# Mutations in an antibody Fv directed at an Lrp/AsnC ligand binding domain-containing protein

The target is an Lrp/AsnC ligand binding domain-containing protein: MESLEAYILVNTESGKLWKVAEEALKIPGVKMAHAVTGEYDVIAYAEFPSIQDLERIIRVFQLIEGVVRTHTSIAIPTRLSEEH

The starting Fv, numbered sequentially along each chain, is: VH: QVQLVESGGGVVRPGRSLRLSCAASGFTVSDYLMNWVRQAPGKGLEWVAYISAKEDETYYRDSVKGRFTISRDDSKNTLYLQMNSLRTEDTAVYYCAREDLDYSDDGIFLAGMDVWGLGTTVTVSS VL: DIVMTQSPLSLSVTPGEPASISCRSSQSLLIYRGLSDLDWYLQKPGHSPQLLIYLASKRASGVPDRFSGSGSGTEYTLKISRVEAEDVGVYYCMQDRQWPFTFGQGTKLEIK

Folding the sequences together gives this model.
Amino acid sequence: MESLEAYILVNTESGKLWKVAEEALKIPGVKMAHAVTGEYDVIAYAEFPSIQDLERIIRVFQLIEGVVRTHTSIAIPTRLSEEH
Amino acid sequence: QVQLVESGGGVVRPGRSLRLSCAASGFTVSDYLMNWVRQAPGKGLEWVAYISAKEDETYYRDSVKGRFTISRDDSKNTLYLQMNSLRTEDTAVYYCAREDLDYSDDGIFLAGMDVWGLGTTVTVSS
Amino acid sequence: DIVMTQSPLSLSVTPGEPASISCRSSQSLLIYRGLSDLDWYLQKPGHSPQLLIYLASKRASGVPDRFSGSGSGTEYTLKISRVEAEDVGVYYCMQDRQWPFTFGQGTKLEIK
């Protein structure tokens, strides 16, 4: 089974974006997390086998100190030609 | 000290409403995942409702969906369960419970319902 | 819904002896990396439930090391290596793998 992918876009409390990015990397399934400029403060990328696993990742994010809000986008793979 | 105290239980006739309160001390309710769990007399535990931390995502068991509403008031640090159209099968002790994280070297995990209230009794009878 | 089935439904144990409680789920509770969304709770007589074990095998804070959890997939076990009088009560397994969250029927532990 192929893994599913999602981007988790996070708004944080003032001064917390670096800590939240660091903590996000400790969540099983999160592969990358960056403090960013713009509308959001942290963007994380996760790989997981099922929607239930994504729901778990989001529940953990919501408990991390400094997280104000999360928005999740499930990735639709970009393909020019699908041979798998 | 971390504590949850429920109130608002009572004896009511079927079809009436009650609002349960769960006052938290020692922590901020909106920082945690919160649940209502009930126990009918002489019976086991039954999960009722859930509200996410920081966001107002809610989930309910099917038998209460559309009748019960879980909510919180951050200014009062209090969780609520609004129970409408009560039925005799809703008779139970109602507990609120919080869920926290486990921080470990292996990662960050959900740690189950680590704090429970004392319970408040709801009796629905004619 | 995921149905949680405990066995036995009651136990009578001599103090100092081991006890074992089984919990079976109607669907796998595995999450990725081999963890399981299975918790154990104890409700002592006249008290609220208290968390014993989470993620099938991790002891909650303050829980004595005579309590241990194991299992994977659909079958889980709670063990008490040496039962003490304070362990009397009803033990529940619970899954939070998917909505709705569900409990087992409970296992009443008594002292002989």
């Amino acid at each position: 089974m192929e893994s599913l992918e999602a981007y988790i876009l996070v708004n944080t409390e003032s001064g917390k974006l670096w800590k939240v990015a660091e903590e996000a990397l400790k969540i099983p399934g999160v592969k990358m997390a960056h403090a960013v400029t713009g509308e959001y403060d942290v963007i994380a990328y996760a790989e997981f086998p099922s929607i239930q696993d994504l729901e778990r990742i989001i529940r953990v994010f919501q408990l991390i100190e400094g997280v104000v809000r999360t928005h999740t986008s499930i990735a639709i793979p970009t393909r020019l030609s699908e041979e798998h | 000290q971390v504590q949850l105290v429920e109130s608002g239980g009572g004896v009511v006739r079927p079809g009436r409403s009650l609002r349960l309160s769960c006052a938290a001390s020692g922590f901020t309710v909106s920082d945690y995942l919160m649940n209502w769990v009930r126990q009918a007399p002489g019976k086991g535990l039954e999960w009722v409702a859930y509200i996410s931390a920081k966001e107002d995502e809610t989930y309910y068991r099917d038998s209460v969906k559309g009748r019960f509403t879980i909510s919180r008031d951050d200014s009062k640090n209090t969780l609520y369960l609004q129970m409408n159209s009560l039925r005799t099968e809703d008779t139970a002790v109602y507990y609120c419970a919080r869920e926290d994280l486990d921080y470990s070297d292996d990662g960050i995990f959900l740690a189950g319902m680590d704090v429970w209230g004392l319970g408040t009794t709801v009796t629905v009878s004619s | 819904d995921i149905v949680m089935t405990q066995s036995p439904l009651s136990l009578s144990v001599t103090p100092g002896e081991p006890a074992s409680i089984s919990c079976r789920s109607s669907q796998s509770l595995l999450i990725y990396r081999g963890l399981s969304d299975l918790d154990w709770y104890l409700q002592k007589p006249g008290h609220s439930p208290q968390l014993l074990i989470y993620l099938a095998s991790k002891r909650a804070s303050g829980v004595p090391d005579r309590f241990s959890g194991s299992g994977s997939g659909t079958e889980y076990t709670l063990k008490i290596s040496r039962v003490e009088a304070e362990d009397v009560g009803v033990y529940y397994c619970m899954q939070d793998r998917q909505w709705p969250f569900t409990f087992g029927q409970g296992t009443k532990l008594e002292i002989k």

All structures and mutation effects described here are inferred from computational predictions rather than measured.

## Trial 1: VH Y103→R

VH Y103→R has no expected effect on affinity. The CDR-H3 tyrosine only grazes target E23, L63 and I64, whereas arginine forms a salt bridge with E23. The charges are complementary, but the cost of stripping water from them may offset the attraction. The starting design is kept.

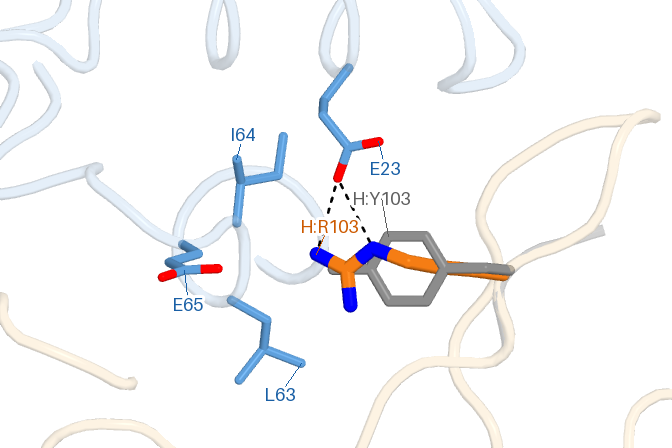
VH Y103→R beside target E23, L63 and I64, with the old side chain in gray, the new one in orange and target residues in blue. Dashes in these pictures mark polar contacts in a single prediction; the text counts only contacts that most of the models share.

## Trial 2: VH L33→D

In the VH L33→D variant, predicted binding is about as strong as in the starting design. The CDR-H1 leucine rests against target R59 and L63. Aspartate keeps the L63 contact and forms a salt bridge with R59, as VH E99 now also does, while VL D96 loses its backbone hydrogen bond to that arginine. These changes appear to cancel, and leucine stays.

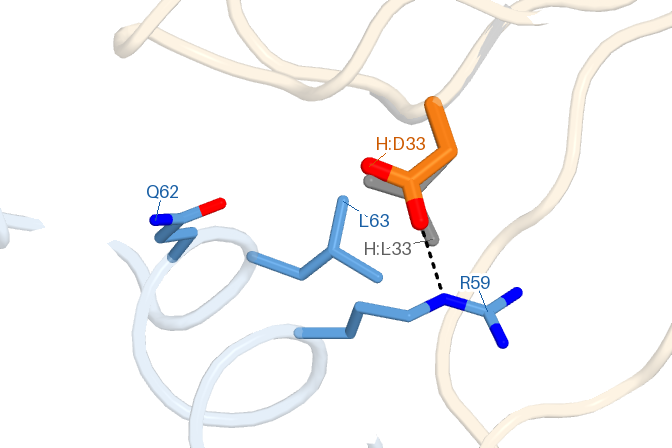
VH L33→D with target R59, Q62 and L63.

## Trial 3: VL R97→E

The essential point about VL R97→E is that it is predicted to weaken the interaction. The CDR-L3 arginine forms a salt bridge with target D53, so glutamate would presumably turn attraction into repulsion. The variant cannot be placed reliably on the target, however, leaving its contacts unknown. Arginine is retained.

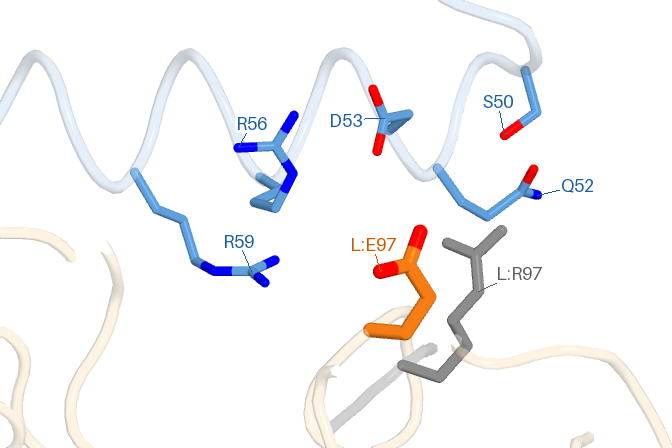
VL R97→E with target S50, D53 and R56.

## Trial 4: VH D100→L

As for VH D100→L, modelled binding suffers. The CDR-H3 aspartate just brushes target L63, and leucine makes no consistent contact. So small a difference does not explain the loss; perhaps aspartate helps shape the loop. The mutation is dropped.

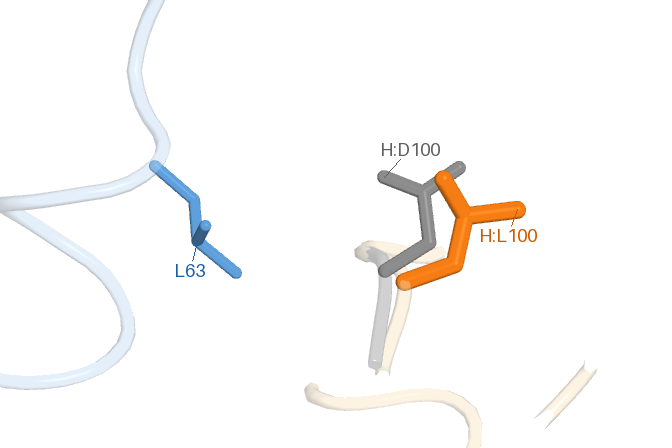
VH D100→L with target L63.

## Trial 5: VH L33→W

The expected effect of VH L33→W on affinity is negligible. Tryptophan lies against target R59 and L63 as leucine does, and neighbouring VH Y32 gains a contact with L63. Extra bulk alone seems to offer little here, and the starting design remains the best so far.

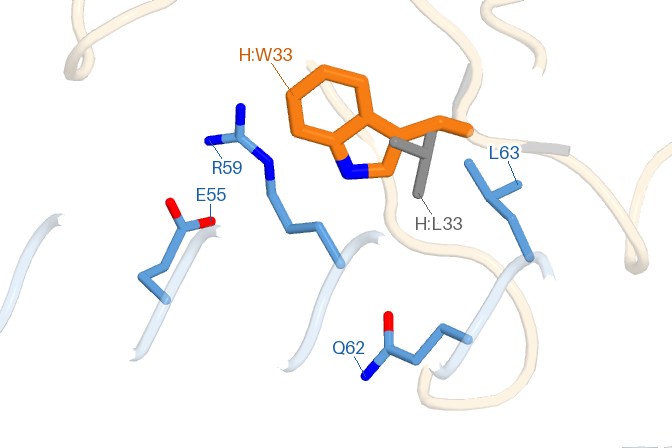
VH L33→W with target R59, Q62 and L63.

## Trial 6: VH Y103→R + VH F109→W + VL Y32→L

In the VH Y103→R + VH F109→W + VL Y32→L variant, predicted binding is stronger than in the best design so far. In CDR-H3, VH R103 again pairs with target E23, and VH W109 sets a larger ring against target P28, the kind of surface that suits proline. In CDR-L1, VL L32 keeps the tyrosine's contacts with target P28 and P49 but not G29.

The arginine alone is neutral in trial 1, which points to the changes around target P28 or to a joint effect, but no single mutation can be credited. All three are carried forward.

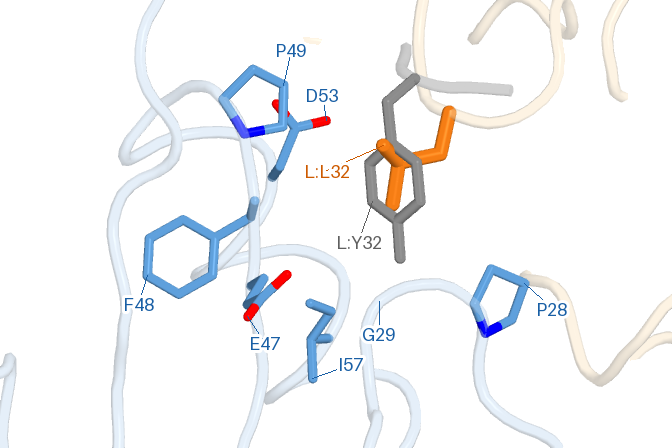
VL Y32→L with target P28, G29 and P49.

## Trial 7: VH E55→A + VH L101→I + VH L110→P

What matters about VH E55→A + VH L101→I + VH L110→P is that it weakens the modelled interaction. In CDR-H2, alanine gives up the glutamate's hydrogen bonds to target T70 and its contact with R69. In CDR-H3, isoleucine keeps target L63 but loses V60, while proline keeps V60 and exchanges R59 for R56.

Contacts around target Q62 also rearrange, and VL D96 loses its hydrogen bond to target R59. Lost polar bonds, a poorer hydrophobic fit or proline's rigid backbone could each contribute. The set is discarded.

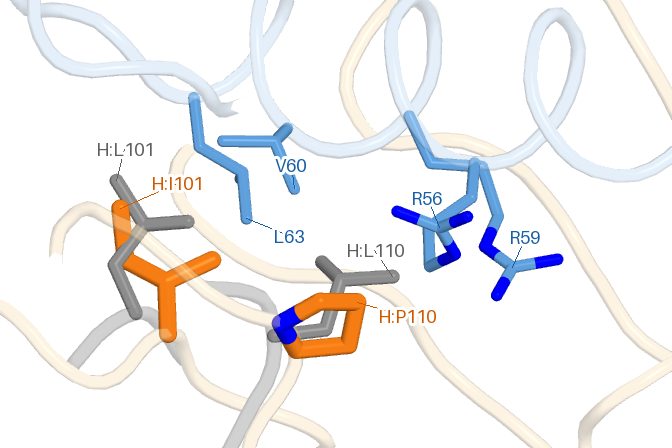
VH L110→P + VH L101→I with target R56, R59, V60 and L63.

## Trial 8: VL R33→G

In the case of VL R33→G, predicted binding is essentially unaffected. The CDR-L1 arginine leans on target P28, which glycine scarcely reaches. New contacts of VH L110 with target R56 and of VL L32 with target F48 may compensate. The mutation is not adopted.

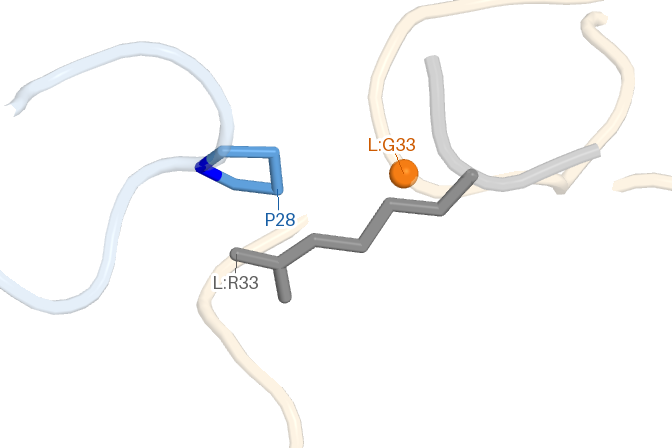
VL R33→G with target P28.

## Trial 9: VL D96→Y

The predicted effect of VL D96→Y on affinity is detrimental. The backbone hydrogen bond between this CDR-L3 residue and target R59 gives way to a glancing contact. Target R56 also loses its packing against VL I31 and its salt bridge with VL D37, suggesting that the bulky ring disturbs the surrounding fit. Aspartate stays.

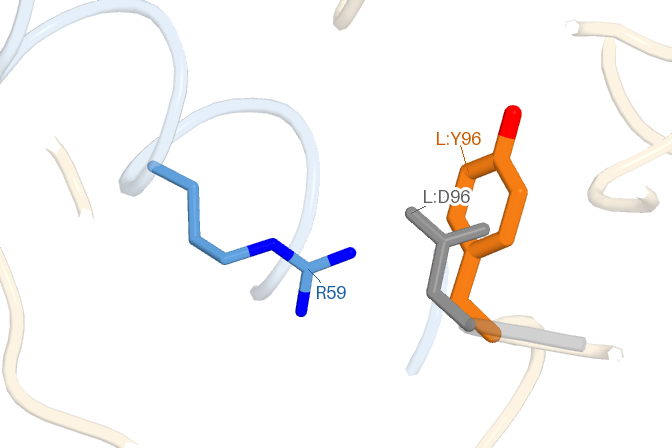
VL D96→Y with target R59.

## Trial 10: VH E55→W

The VH E55→W variant is predicted to hold the target more tightly than the best design so far. Glutamate touches target R69 and hydrogen-bonds to T70. Tryptophan gives up those bonds but spreads across target strand residues V68, R69 and T70 and helical Q62, while VH A53 gains a backbone hydrogen bond to Q62. In this background, broader packing plausibly outweighs the lost polar bonds. The mutation is carried forward.

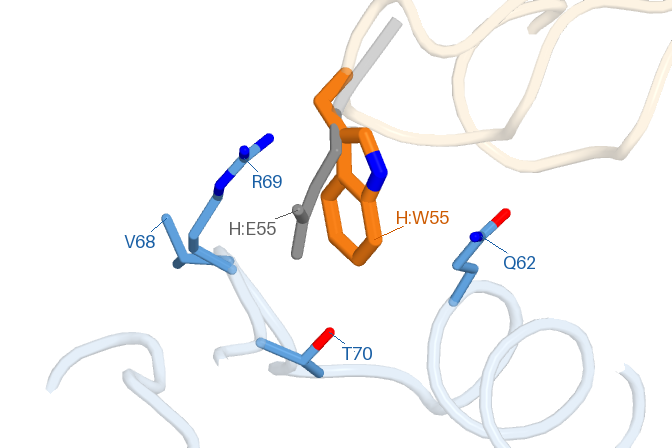
VH E55→W with target Q62, V68, R69 and T70.

## Trial 11: VH Y59→F + VH D106→S + VH G107→Q

The point to note about VH Y59→F + VH D106→S + VH G107→Q is that it is expected to weaken the interaction. Neither aromatic residue at VH 59, in CDR-H2, steadily engages the target. In CDR-H3, serine trades a faint contact with target P28 for one with K26, and glutamine settles against P28, which glycine only skims.

These contacts do not account for the decline. The loop may need glycine's flexibility, but that mutation is not tested alone. None of the three is kept.

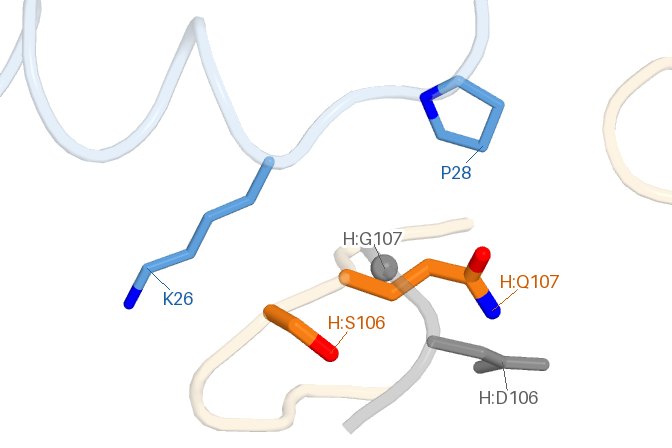
VH G107→Q + VH D106→S with target K26 and P28.

## Trial 12: VH L33→H

With VH L33→H, predicted binding improves. Histidine preserves the leucine's contacts with target R59 and L63, adds Q62, and hydrogen-bonds to the R59 backbone. Target R59 also gains a hydrogen bond with VH Y50 and a salt bridge with VH E99, although VH A53 and VL D96 lose their backbone hydrogen bonds to the target.

Aspartate at this position also recruits VH E99, and tryptophan also supplies a ring, yet neither helps in the starting background. Histidine's advantage may therefore lie in combining a compact ring with a well-placed hydrogen bond. It is carried forward.

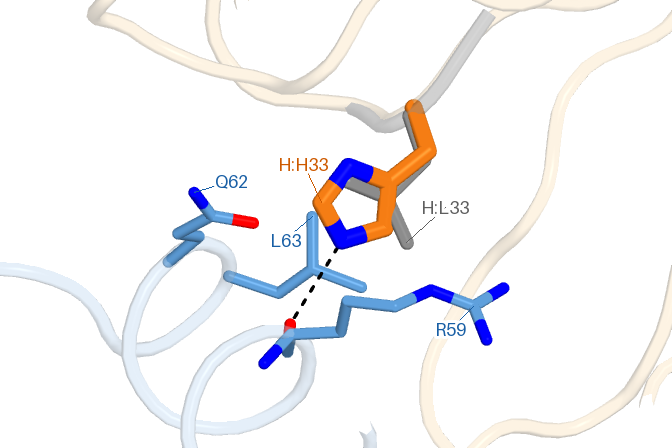
VH L33→H with target R59, Q62 and L63.

## Trial 13: VL D96→S

For VL D96→S, no effect on affinity is expected. With the backbone hydrogen bond already gone, aspartate and serine alike make only marginal contact with target R59. Taken with trial 9, this suggests that small size matters more here than charge. The best design so far is unchanged.

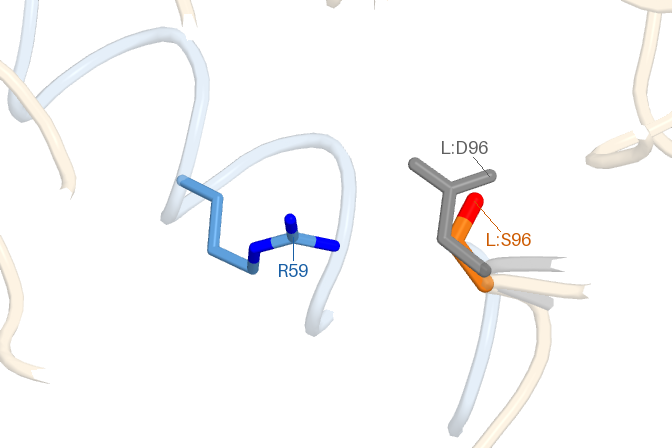
VL D96→S with target R59.

## Trial 14: VH D100→N + VH L101→Y + VL R33→K

In the VH D100→N + VH L101→Y + VL R33→K variant, computed binding roughly matches that of the best design so far. Asparagine loses a faint contact with target L63, tyrosine keeps L63 but not V60, and lysine lets go of target P28.

Elsewhere, VH S52 gains a hydrogen bond to target Q62, while VH K54 loses those to the backbone of target I64 and V67. The changes are mostly losses and do not readily explain the neutral result. The set is not adopted.

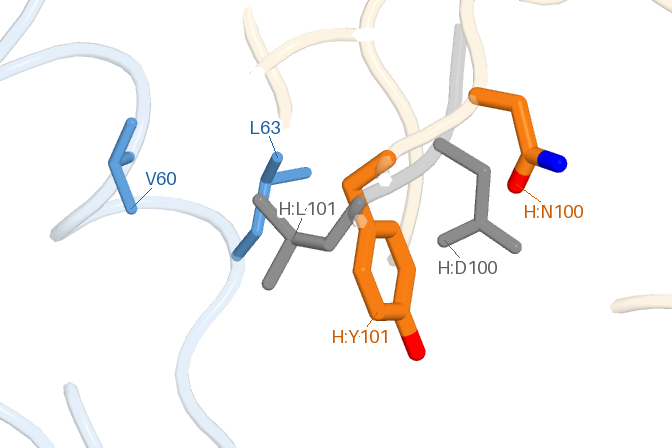
VH L101→Y + VH D100→N with target V60 and L63.

## Trial 15: VH S30→G + VH W55→S + VH R103→Y

The main finding for VH S30→G + VH W55→S + VH R103→Y is that it leaves the predicted interaction about as strong as before. VH 30, in CDR-H1, has no stable target contact in either form. Serine at VH 55 reduces the tryptophan's broad packing to a light touch on target Q62, and tyrosine removes the salt bridge with target E23.

Either those contacts are dispensable in this background or the glycine compensates indirectly; the trial cannot distinguish the two. The best design so far stands.

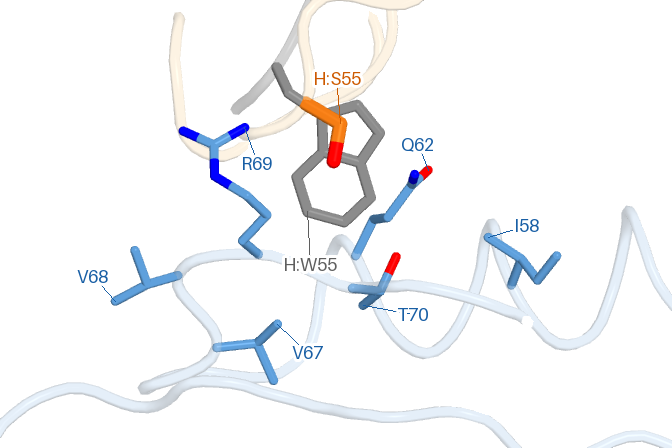
VH W55→S with target Q62, V68, R69 and T70.

## Trial 16: VH E99→T + VH L101→F + VH R103→T

Turning to VH E99→T + VH L101→F + VH R103→T, modelled binding suffers. The threonines remove the CDR-H3 salt bridges with target R59 and E23, and phenylalanine meets target L63 but misses V60. Since trials 14 and 15 tolerate similar losses at V60 and E23, suspicion falls on VH E99, although the damage could be cumulative. The set is rejected.

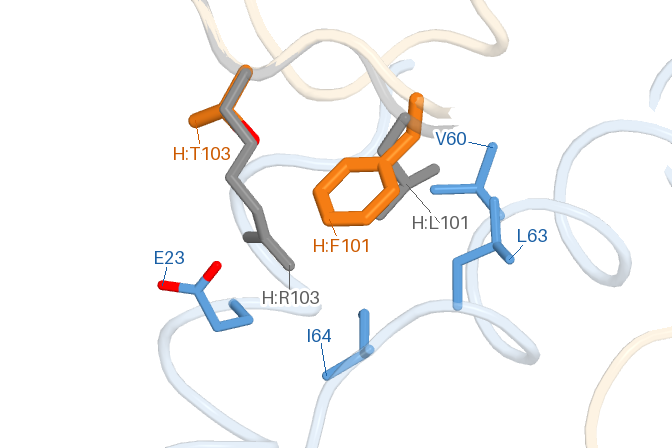
VH L101→F + VH R103→T with target E23, V60 and L63.

## Trial 17: VH S52→G + VH W55→E + VL L35→K

The computed effect of VH S52→G + VH W55→E + VL L35→K on affinity is beneficial. The restored glutamate replaces the tryptophan's wider packing with hydrogen bonds to target Q62 and T70, while still lying against R69 and T70. Glycine removes the serine's slight contact with target Q62, and VL 35, in CDR-L1, makes no lasting contact before or after.

Because trial 10 favors tryptophan over glutamate, the preference at VH 55 may depend on context, with glycine perhaps letting CDR-H2 settle differently. An indirect contribution from the lysine is also possible. All three mutations are kept.

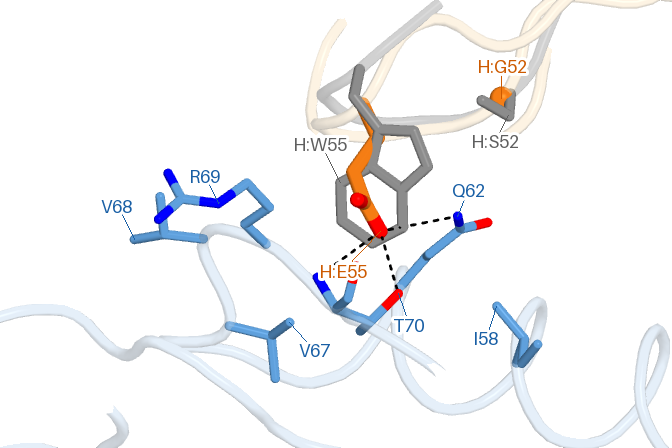
VH W55→E + VH S52→G with target Q62, R69 and T70.

## The resulting design and the target's preferences

The overall best design comes from trial 17 and is predicted to bind far better than the start, with a confidently modelled interface. It carries VH L33→H + VH S52→G + VH Y103→R + VH F109→W + VL Y32→L + VL L35→K.

Its sequence is: VH: QVQLVESGGGVVRPGRSLRLSCAASGFTVSDYHMNWVRQAPGKGLEWVAYIGAKEDETYYRDSVKGRFTISRDDSKNTLYLQMNSLRTEDTAVYYCAREDLDRSDDGIWLAGMDVWGLGTTVTVSS VL: DIVMTQSPLSLSVTPGEPASISCRSSQSLLILRGKSDLDWYLQKPGHSPQLLIYLASKRASGVPDRFSGSGSGTEYTLKISRVEAEDVGVYYCMQDRQWPFTFGQGTKLEIK

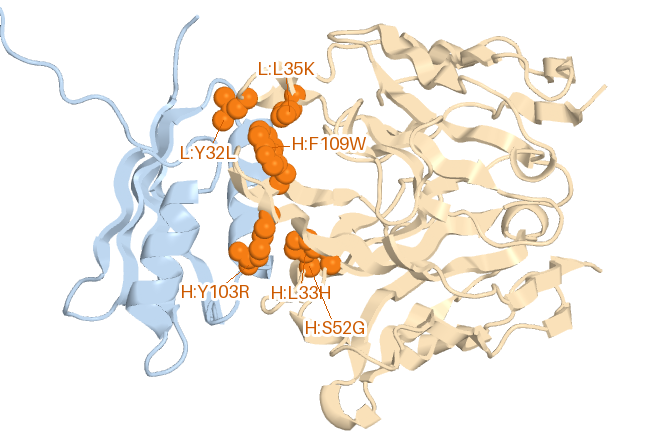
The final complex, with the target in pale blue, the binder in pale orange and the side chains that differ from the start as orange spheres.

The predictions favor a binder that surrounds the target's helical residues from D53 to L63 with both polar and hydrophobic partners. Target R59 is served by histidine at VH 33, the best residue tried there, together with VH Y50 and acidic VH E99. Leucines at VH 101 and 110 cover the hydrophobic patch at target V60 and L63. Acidic VL D37 and basic VL R97 complement target R56 and D53.

On one flank, the favored design meets target P28 with an aromatic ring at VH 109 and a hydrophobic residue at VL 32, while VH I108 pairs backbone to backbone with target K26. On the other, VH K54 hydrogen-bonds to the target backbone, and VH 55 engages the strand around target T70 through glutamate's hydrogen bonds or tryptophan's packing, depending on background. The salt bridge from VH R103 appears optional.

The predictions disfavor charge reversal at VL 97, a bulky ring at VL 96 and leucine at VH 100. Less certainly, because each is seen only in combination, they argue against proline at VH 110, replacing VH G107 and removing the acid at VH 99.